Tuning an antibody against excinuclease ABC subunit A

On bacterial excinuclease ABC subunit A, our antibody covers a patch of helices, loops and a little strand, where hydrophobic side chains sit among charged and polar ones. The binder is an Fv, made of heavy-chain (HC) and light-chain (LC) variable domains.

Target: MIRSFRCRDTQALFSGKPVRRFGSIARVAFRKLSLRKLAILDAAAGLNDLQIPPGNRLEPLRGDRHGQHSIRINDQFRLCFHWTEAGPEDVEIVDYH

Starting design: VH: EVQLVESGGGLVQPGGSLRLSCAASGFTYNPFWLHWVRQAPGKGLEWVGWIFSGVGMKDYADSVKGRFTISADTSKNTAYLQMNSLRAEDTAVYYCARDDRNNAYWGQGTLVTVSS VL: DIQMTQSPSSLSASVGDRVTITCRASQDIDDQLAWYQQKPGKAPKLLIYSGDELASGVPSRFSGSGSGTDFTLTISSLQPEDFATYYCQQSLDWPYTFGQGTKVEIK

Co-folded model of the target and the binder:
């Protein structure tokens, strides 16, 4: 279960509210895909669960985000978070373009 | 080596029931994502439903909702498809497929024939 | 439901030819498109996921491209073992759906 969000836009998206930050021609598909990835993160019982399905590409992060992990949304965006014993925290959609 | 084996197919009358099993071996990830996909003779592929065995999340195609139930026993590395109220249009080869890190693995299928 | 339309329905080609199969989604699916190969009497085999990612163990002559609604599977140099039916499948939204298939025959 997701314990916290790092940004208001990611939380608003998960709560079903309008979000302007992620505007593009693919807005509907990006929204559905992001919600699916958030649901997978919310349902995961352990970090290892996030290595599937194919295309998640679970990675430990480095540099400024050391101690975090990410899963892929698409070529432009990843879902970043801290994994804790209580669940994922500081969940954020990040542009890796 | 990764392997999926379906079993439990056969001939059944309309309105009948049948339970399919999908036994897995050689997978590193547990829990798992598993799909049931069917193919009517001479036809294309149709997705039936999925389960994520970790928390028991599952969903079904509208054509089978209320009649089919997917379950999993992670201690046996096995998933099941319980099919009730079978109809002629349910006649197909039923495949199980399990997601992995960089692939999806499929069994060889089991034939279900629903006929009078 | 998201409908997937493949083109062509069948094709004939010679060994060594470059083969292209297209798949169109009825709505934007981002990159959530997989390609499968199925030989007669066999289960489908995953070739490509996420539009352009090669599944493990798949020869590099297979490639995928596209995003949004238009996707392409390419076989750069057709081999005798590539005689099969190919399916695209979207995984953006429920229920997941497949294209009708493209049969590739060796000429």
């Amino acid at each position: 279960m997701i314990r916290s969000f790092r940004c208001r836009d990611t939380q608003a998206l998960f709560s079903g509210k309008p979000v302007r930050r992620f505007g593009s021609i693919a807005r509907v598909a990006f929204r559905k895909l992001s919600l699916r990835k958030l649901a997978i993160l919310d349902a995961a019982a352990g970090l290892n669960d996030l290595q599937i399905p194919p295309g998640n590409r679970l990675e430990p992060l480095r540099g400024d985000r050391h101690g975090q992990h990410s899963i892929r949304i698409n070529d432009q965006f990843r879902l970043c978070f801290h994994w804790t014993e209580a669940g994922p925290e500081d969940v954020e959609i990040v542009d890796y373009h | 080596e990764v392997q999926l084996v379906e079993s439990g197919g056969g001939l059944v009358q309309p309105g009948g029931s049948l339970r399919l099993s999908c036994a897995a071996s050689g997978f590193t990830y547990n829990p798992f994502w598993l799909h049931w996909v069917r193919q009517a003779p001479g036809k294309g592929l149709e997705w039936v439903g999925w389960i994520f065995s970790g928390v028991g999340m599952k969903d079904y195609a509208d054509s089978v909702k209320g009649r089919f139930t997917i379950s999993a026993d992670t201690s046996k590395n096995t998933a099941y498809l319980q099919m009730n109220s079978l109809r002629a249009e349910d006649t197909a080869v039923y495949y199980c497929a399990r997601d992995d890190r960089n692939n999806a693995y499929w069994g060889q299928g089991t034939l279900v024939t629903v006929s009078s | 439901d998201i409908q997937m339309t493949q083109s062509p329905s069948s094709l004939s080609a010679s060994v060594g030819d470059r083969v292209t199969i297209t798949c169109r989604a009825s709505q934007d699916i981002d990159d959530q498109l997989a390609w499968y190969q199925q030989k007669p009497g066999k289960a489908p085999k995953l070739l490509i996921y996420s539009g352009d990612e090669l599944a493990s163990g798949v020869p590099s002559r297979f490639s995928g491209s596209g995003s949004g609604t238009d996707f392409t599977l390419t076989i750069s140099s057709l081999q005798p073992e590539d005689f099969a039916t190919y399916y695209c499948q979207q995984s953006l939204d429920w229920p997941y759906t497949f294209g009708q298939g493209t049969k590739v025959e060796i000429k």

All structures and binding outcomes here are computed estimates, and none has been measured. Numbering is sequential along each chain. Binder residues carry an HC or LC label, and unlabelled residues belong to the target.

Q: HC P31, in the first heavy-chain binding loop, rests against the target's D49. Would HC P31T make the binder better?

A: Probably, yes. Threonine keeps that contact and adds a hydrogen bond to D49, which proline cannot donate. That seems to outweigh some packing lost at HC W33 and HC F52. The edit stays.

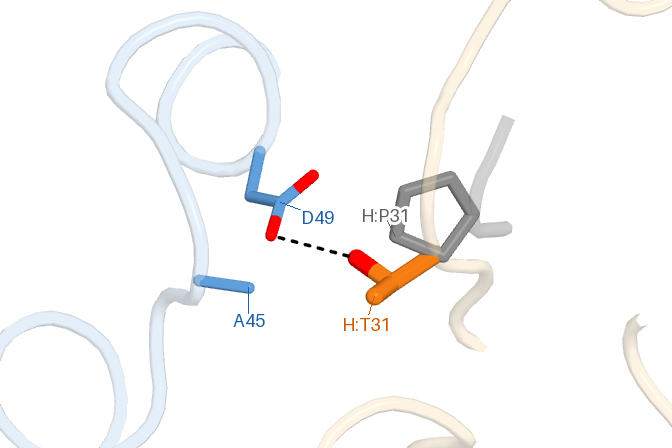
HC P31T beside A45 and D49, with the old side chain gray, the new one orange and target residues blue. The close-ups each come from a single predicted structure, whose polar contacts are dashed; the description keeps to bonds found in a majority of the models.

Q: HC T31 now bonds to D49, HC F52 touches A43, HC D100 grazes the Q51–P54 stretch, and LC S91 makes a backbone hydrogen bond with R36. If only improvements are worth making, does a mutant with HC T31G, HC F52L, HC D100E and LC S91T qualify?

A: It doesn't; predicted binding goes down. No reliable bound structure emerges. Removing the threonine's hydrogen bond may contribute, but the edits cannot be separated.

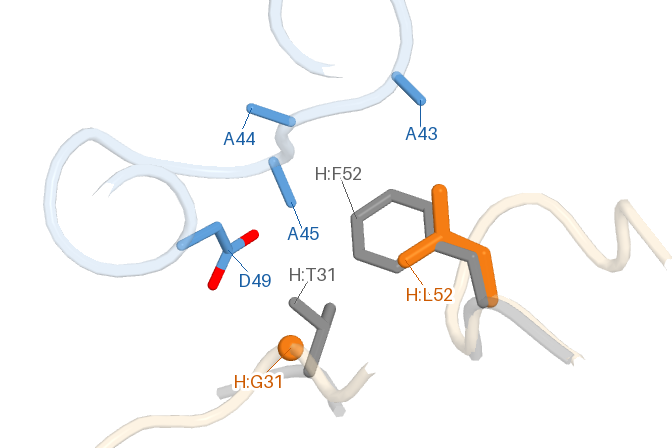
HC F52L and HC T31G near A43 and D49, overlaid on the earlier pose.

Q: LC D30 hydrogen-bonds to N74 and, like LC Q32, touches L33. Framework residue LC Y49 lies against P54 and G55, near HC D100's faint contacts. Does combining HC D100L, LC D30W, LC Q32Y and LC Y49L give a poorer binder than the best design so far?

A: Yes, a far poorer one is predicted, and its placement is uncertain. Two bulky rings might crowd the surface around L33.

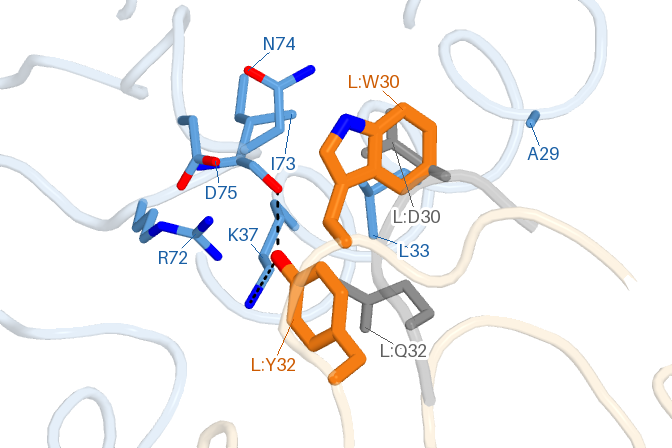
LC Q32Y and LC D30W near L33, R72 and N74.

Q: What happens to binding with LC D30F alone, replacing the aspartate that contacts L33 and N74?

A: It probably deteriorates sharply. The complex cannot be modelled with confidence, but a phenyl ring cannot reproduce aspartate's hydrogen bonding, a plausible cause.

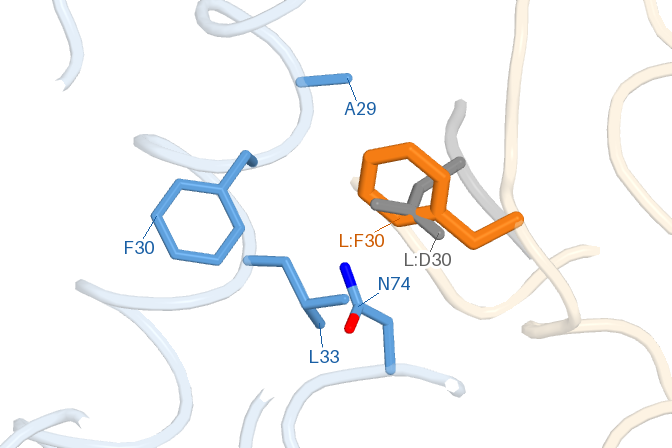
LC D30F near A29, F30, L33 and N74.

Q: HC R101, in the third heavy-chain loop, hydrogen-bonds to Q51. Could HC R101W cost the binder some grip?

A: Yes, the predicted grip loosens greatly, leaving no dependable pose. A rigid ring may fit badly where a flexible, polar side chain reached the target.

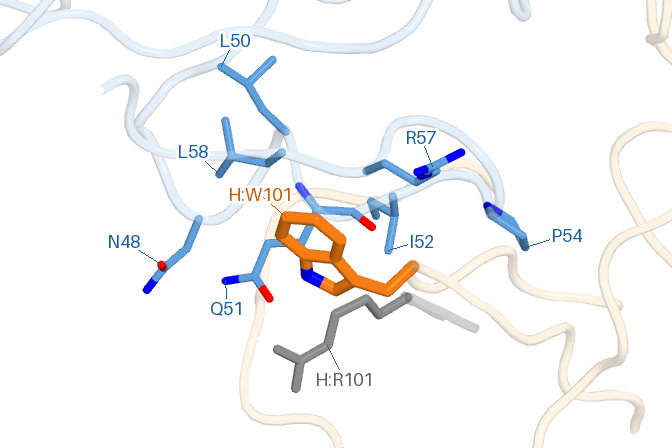
HC R101W near Q51, I52 and P54, overlaid on the earlier pose.

Q: HC Y29 touches Q51 and I52, HC F32 brushes I52, LC D30 bonds to N74, and LC L92 nestles against A29, K32 and L33. Would HC Y29F, HC F32P, LC D30Y and LC L92V together make the binder better?

A: Probably not; it looks far worse, with no clear docking arrangement. Losing the aspartate is again a suspect, though proline could also distort its loop.

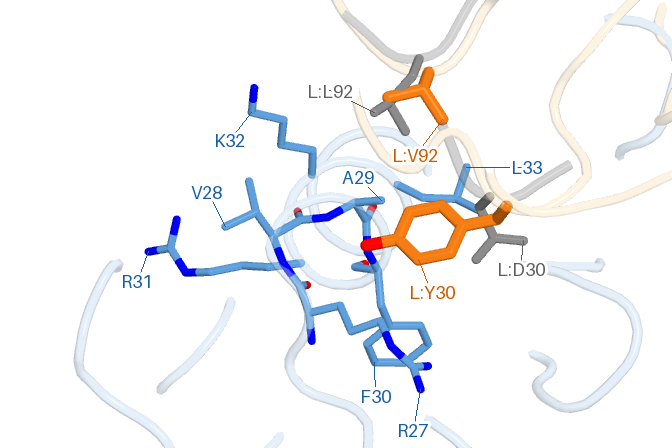
LC D30Y and LC L92V near A29, K32 and L33, overlaid on the earlier pose.

Q: HC Y29 leans on Q51 and I52, while HC R101, LC D30 and LC Y96 hydrogen-bond to Q51, N74 and R36, respectively. Does a mutant with HC Y29T, HC R101L, LC D30K and LC Y96K qualify as an improvement?

A: It doesn't; computed binding drops steeply. Its contacts are uncertain, but it replaces several hydrogen-bonding side chains and brings lysines toward an already basic surface.

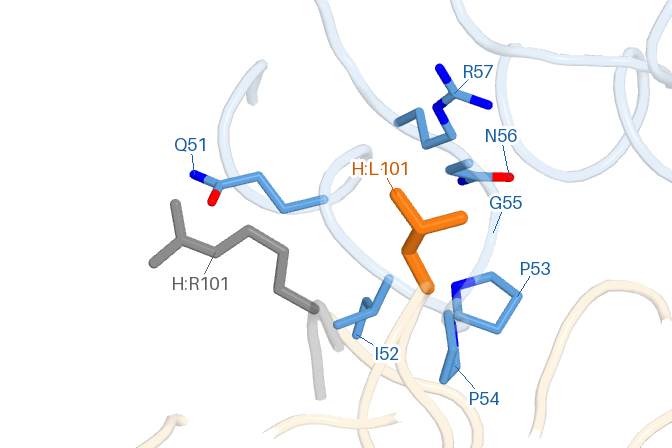
HC R101L near Q51, P54 and R57, overlaid on the earlier pose.

Q: LC D52, in the second light-chain loop, sits near the target's D75, also negatively charged. Is LC D52K a poorer binder than the best design so far?

A: No, it is predicted to be better. Lysine forms a salt bridge with D75, presumably turning repulsion into attraction. It joins HC P31T.

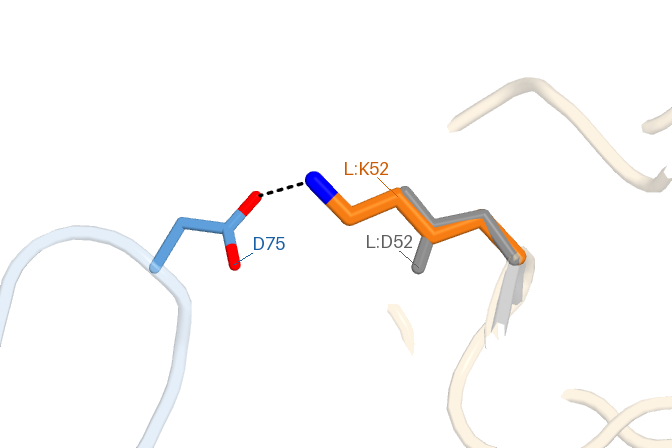
LC D52K beside D75.

Q: HC F52 contacts A43, HC N103 skims P54, LC I29 grazes A29, and LC D30 meets L33 and N74. What happens with HC F52L, HC N103P, LC I29N and LC D30E?

A: Binding probably deteriorates badly, and no trustworthy pose appears. Glutamate keeps the charge but may be too long for the N74 bond, although the other edits could be responsible.

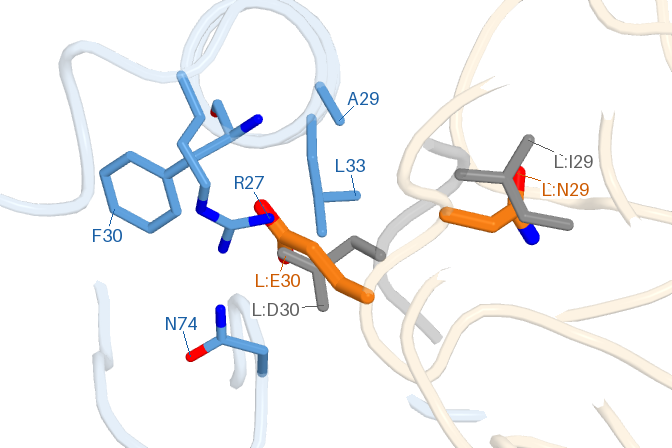
LC D30E and LC I29N near A29, L33 and N74, overlaid on the earlier pose.

Q: HC A104 has no consistent target contact, and LC S91 has its backbone bond with R36. Could HC A104V plus LC S91T cost some grip?

A: No, the modelled grip tightens. Valine reaches P54 and the R36 bond persists, though HC R101 loses its bond to Q51. Added hydrophobic packing may help, but neither edit is tested alone. Both carry forward.

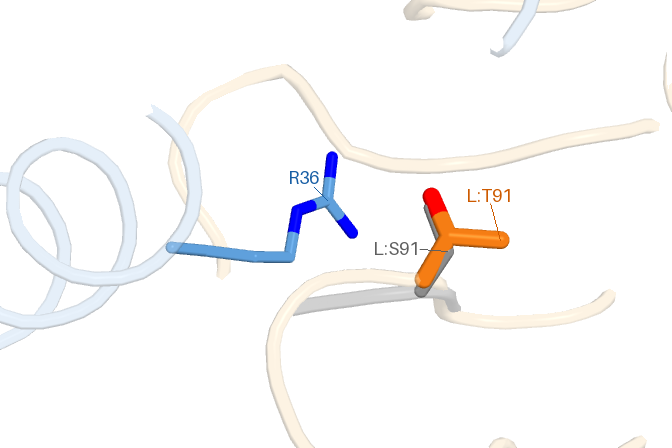
LC S91T beside R36.

Q: HC F32 now lacks steady contact, LC D28 and LC D31 form salt bridges with R27 and R72, respectively, and LC Y49 covers P54 and G55. Would HC F32W, LC D28S, LC D31I and LC Y49F improve the binder?

A: Probably not; it looks much worse and cannot be placed reliably. Giving up both salt bridges is a likely contributor.

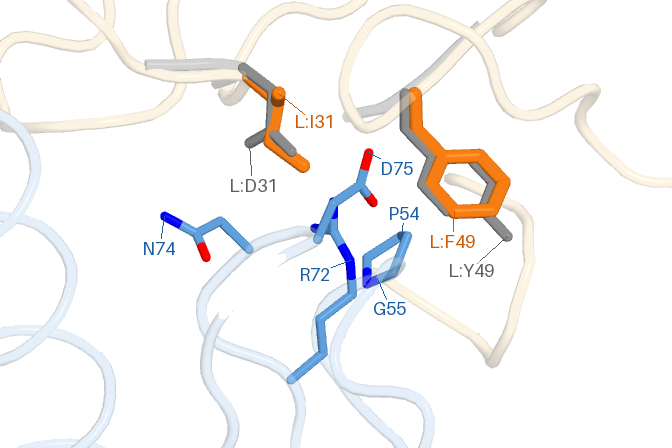
LC D31I and LC Y49F near P54, G55 and R72, overlaid on the earlier pose.

Q: HC N30 has no stable contact, HC W33 rests on I40, HC M57 brushes A43, and HC D100 skims Q51–P54. Does combining HC N30S, HC W33F, HC M57K and HC D100G qualify as an improvement?

A: It qualifies; predicted binding goes up, and all four edits stay. HC F33 still meets I40, while HC K57 and HC G100 make little contact. HC S30 and HC T28 gain backbone hydrogen bonds with D49 and N48, respectively, and HC T31 bonds to A43's backbone. The first loop seems to seat better, offsetting lost packing that includes HC V104 against P54. No single edit can take the credit.

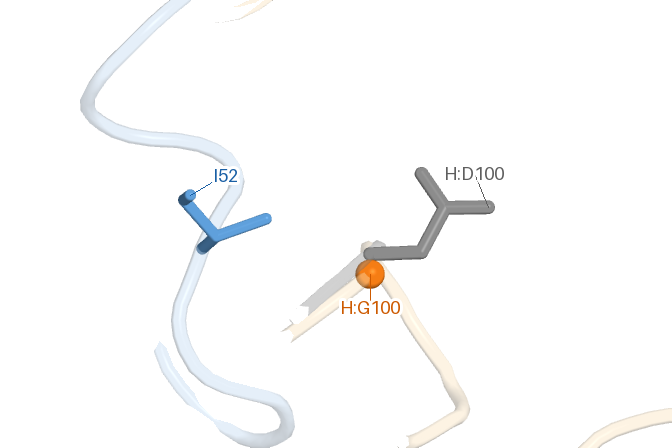
HC D100G beside I52.

Q: LC L92 fits against A29, K32 and L33 on a target helix. Is LC L92I a poorer binder than the best design so far?

A: Yes, it is predicted to be poorer. Isoleucine misses L33, perhaps because it branches closer to the backbone. HC T31 also loses some hydrogen bonding, despite packing gains elsewhere in the heavy chain.

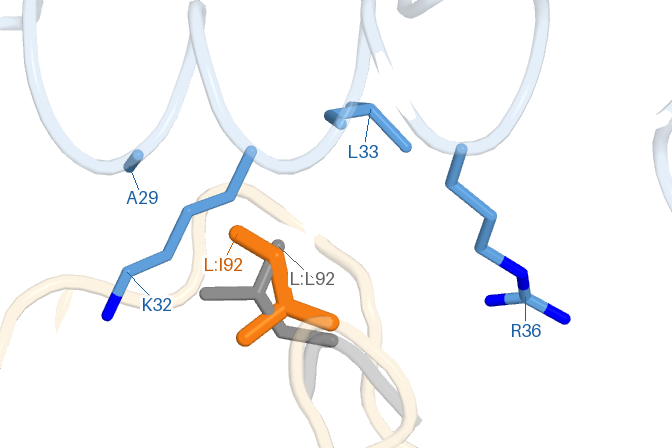
LC L92I near A29, K32, L33 and R36.

Q: HC N102 only just reaches P54. What happens to binding with HC N102D?

A: It probably stays level. Aspartate makes the same glancing contact, apparently too peripheral to matter, and HC V55 regains a contact with A43. The edit is not kept.

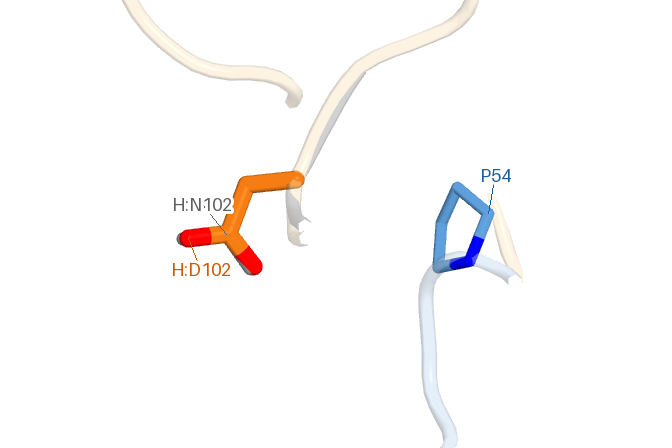
HC N102D beside P54.

Q: LC D30 still touches L33 and bonds to N74. Could LC D30Y alone cost some grip?

A: Yes, the predicted grip loosens considerably. Tyrosine lies against A29, F30 and L33, but the N74 bond disappears. Heavy-chain contacts shift too, gaining a salt bridge to D42 and losing the N48 bond. Extra packing apparently cannot replace the aspartate's polar fit.

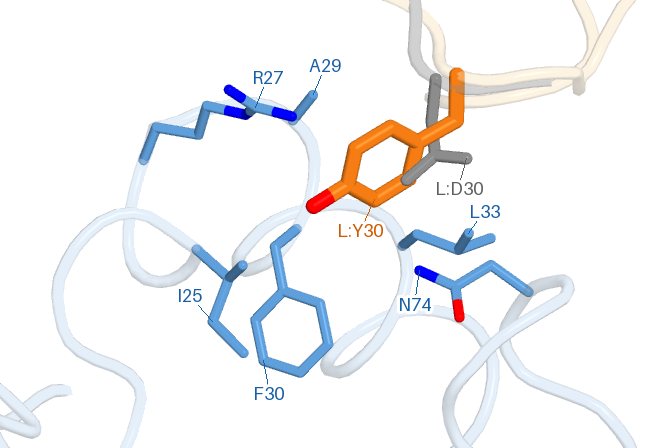
LC D30Y near A29, F30, L33 and N74.

The best design overall carries HC N30S, HC P31T, HC W33F, HC M57K, HC D100G, HC A104V, LC D52K and LC S91T. Its interface is confidently modelled, and it is predicted to bind far better than the start.

Final design: VH: EVQLVESGGGLVQPGGSLRLSCAASGFTYSTFFLHWVRQAPGKGLEWVGWIFSGVGKKDYADSVKGRFTISADTSKNTAYLQMNSLRAEDTAVYYCARDGRNNVYWGQGTLVTVSS VL: DIQMTQSPSSLSASVGDRVTITCRASQDIDDQLAWYQQKPGKAPKLLIYSGKELASGVPSRFSGSGSGTDFTLTISSLQPEDFATYYCQQTLDWPYTFGQGTKVEIK

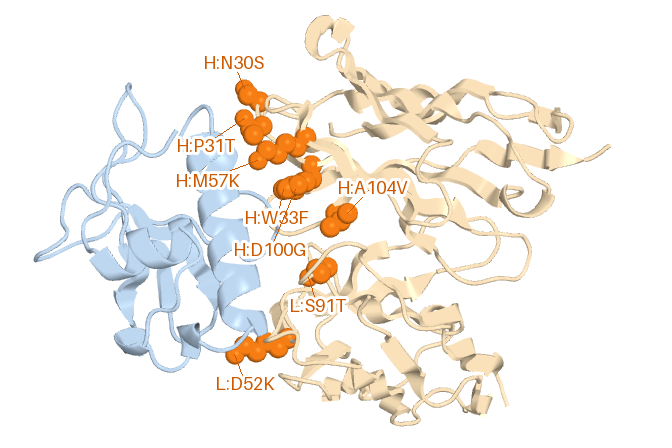
The final complex, with the target pale blue, the binder pale orange and changed side chains as orange spheres.

The predictions favor a light chain that complements the target's charges: acids at LC 28, LC 31, LC 53 and LC 93 facing R27, R72, R57 and K32, and lysine at LC 52 facing D75. They also favor aspartate at LC 30 for N74 and leucine at LC 92 for the helix, with LC T91 and LC Y96 bonding to R36.

On the heavy chain, they favor threonine at HC 31 for D49 and arginine over tryptophan at HC 101 beside Q51. Serine at HC 30 and an aromatic ring at HC 33 against I40 also fit, though that evidence comes from combined edits. They argue against aromatics at LC 30, isoleucine at LC 92, an acid at LC 52 and, more tentatively, removing the acids that meet the target's arginines.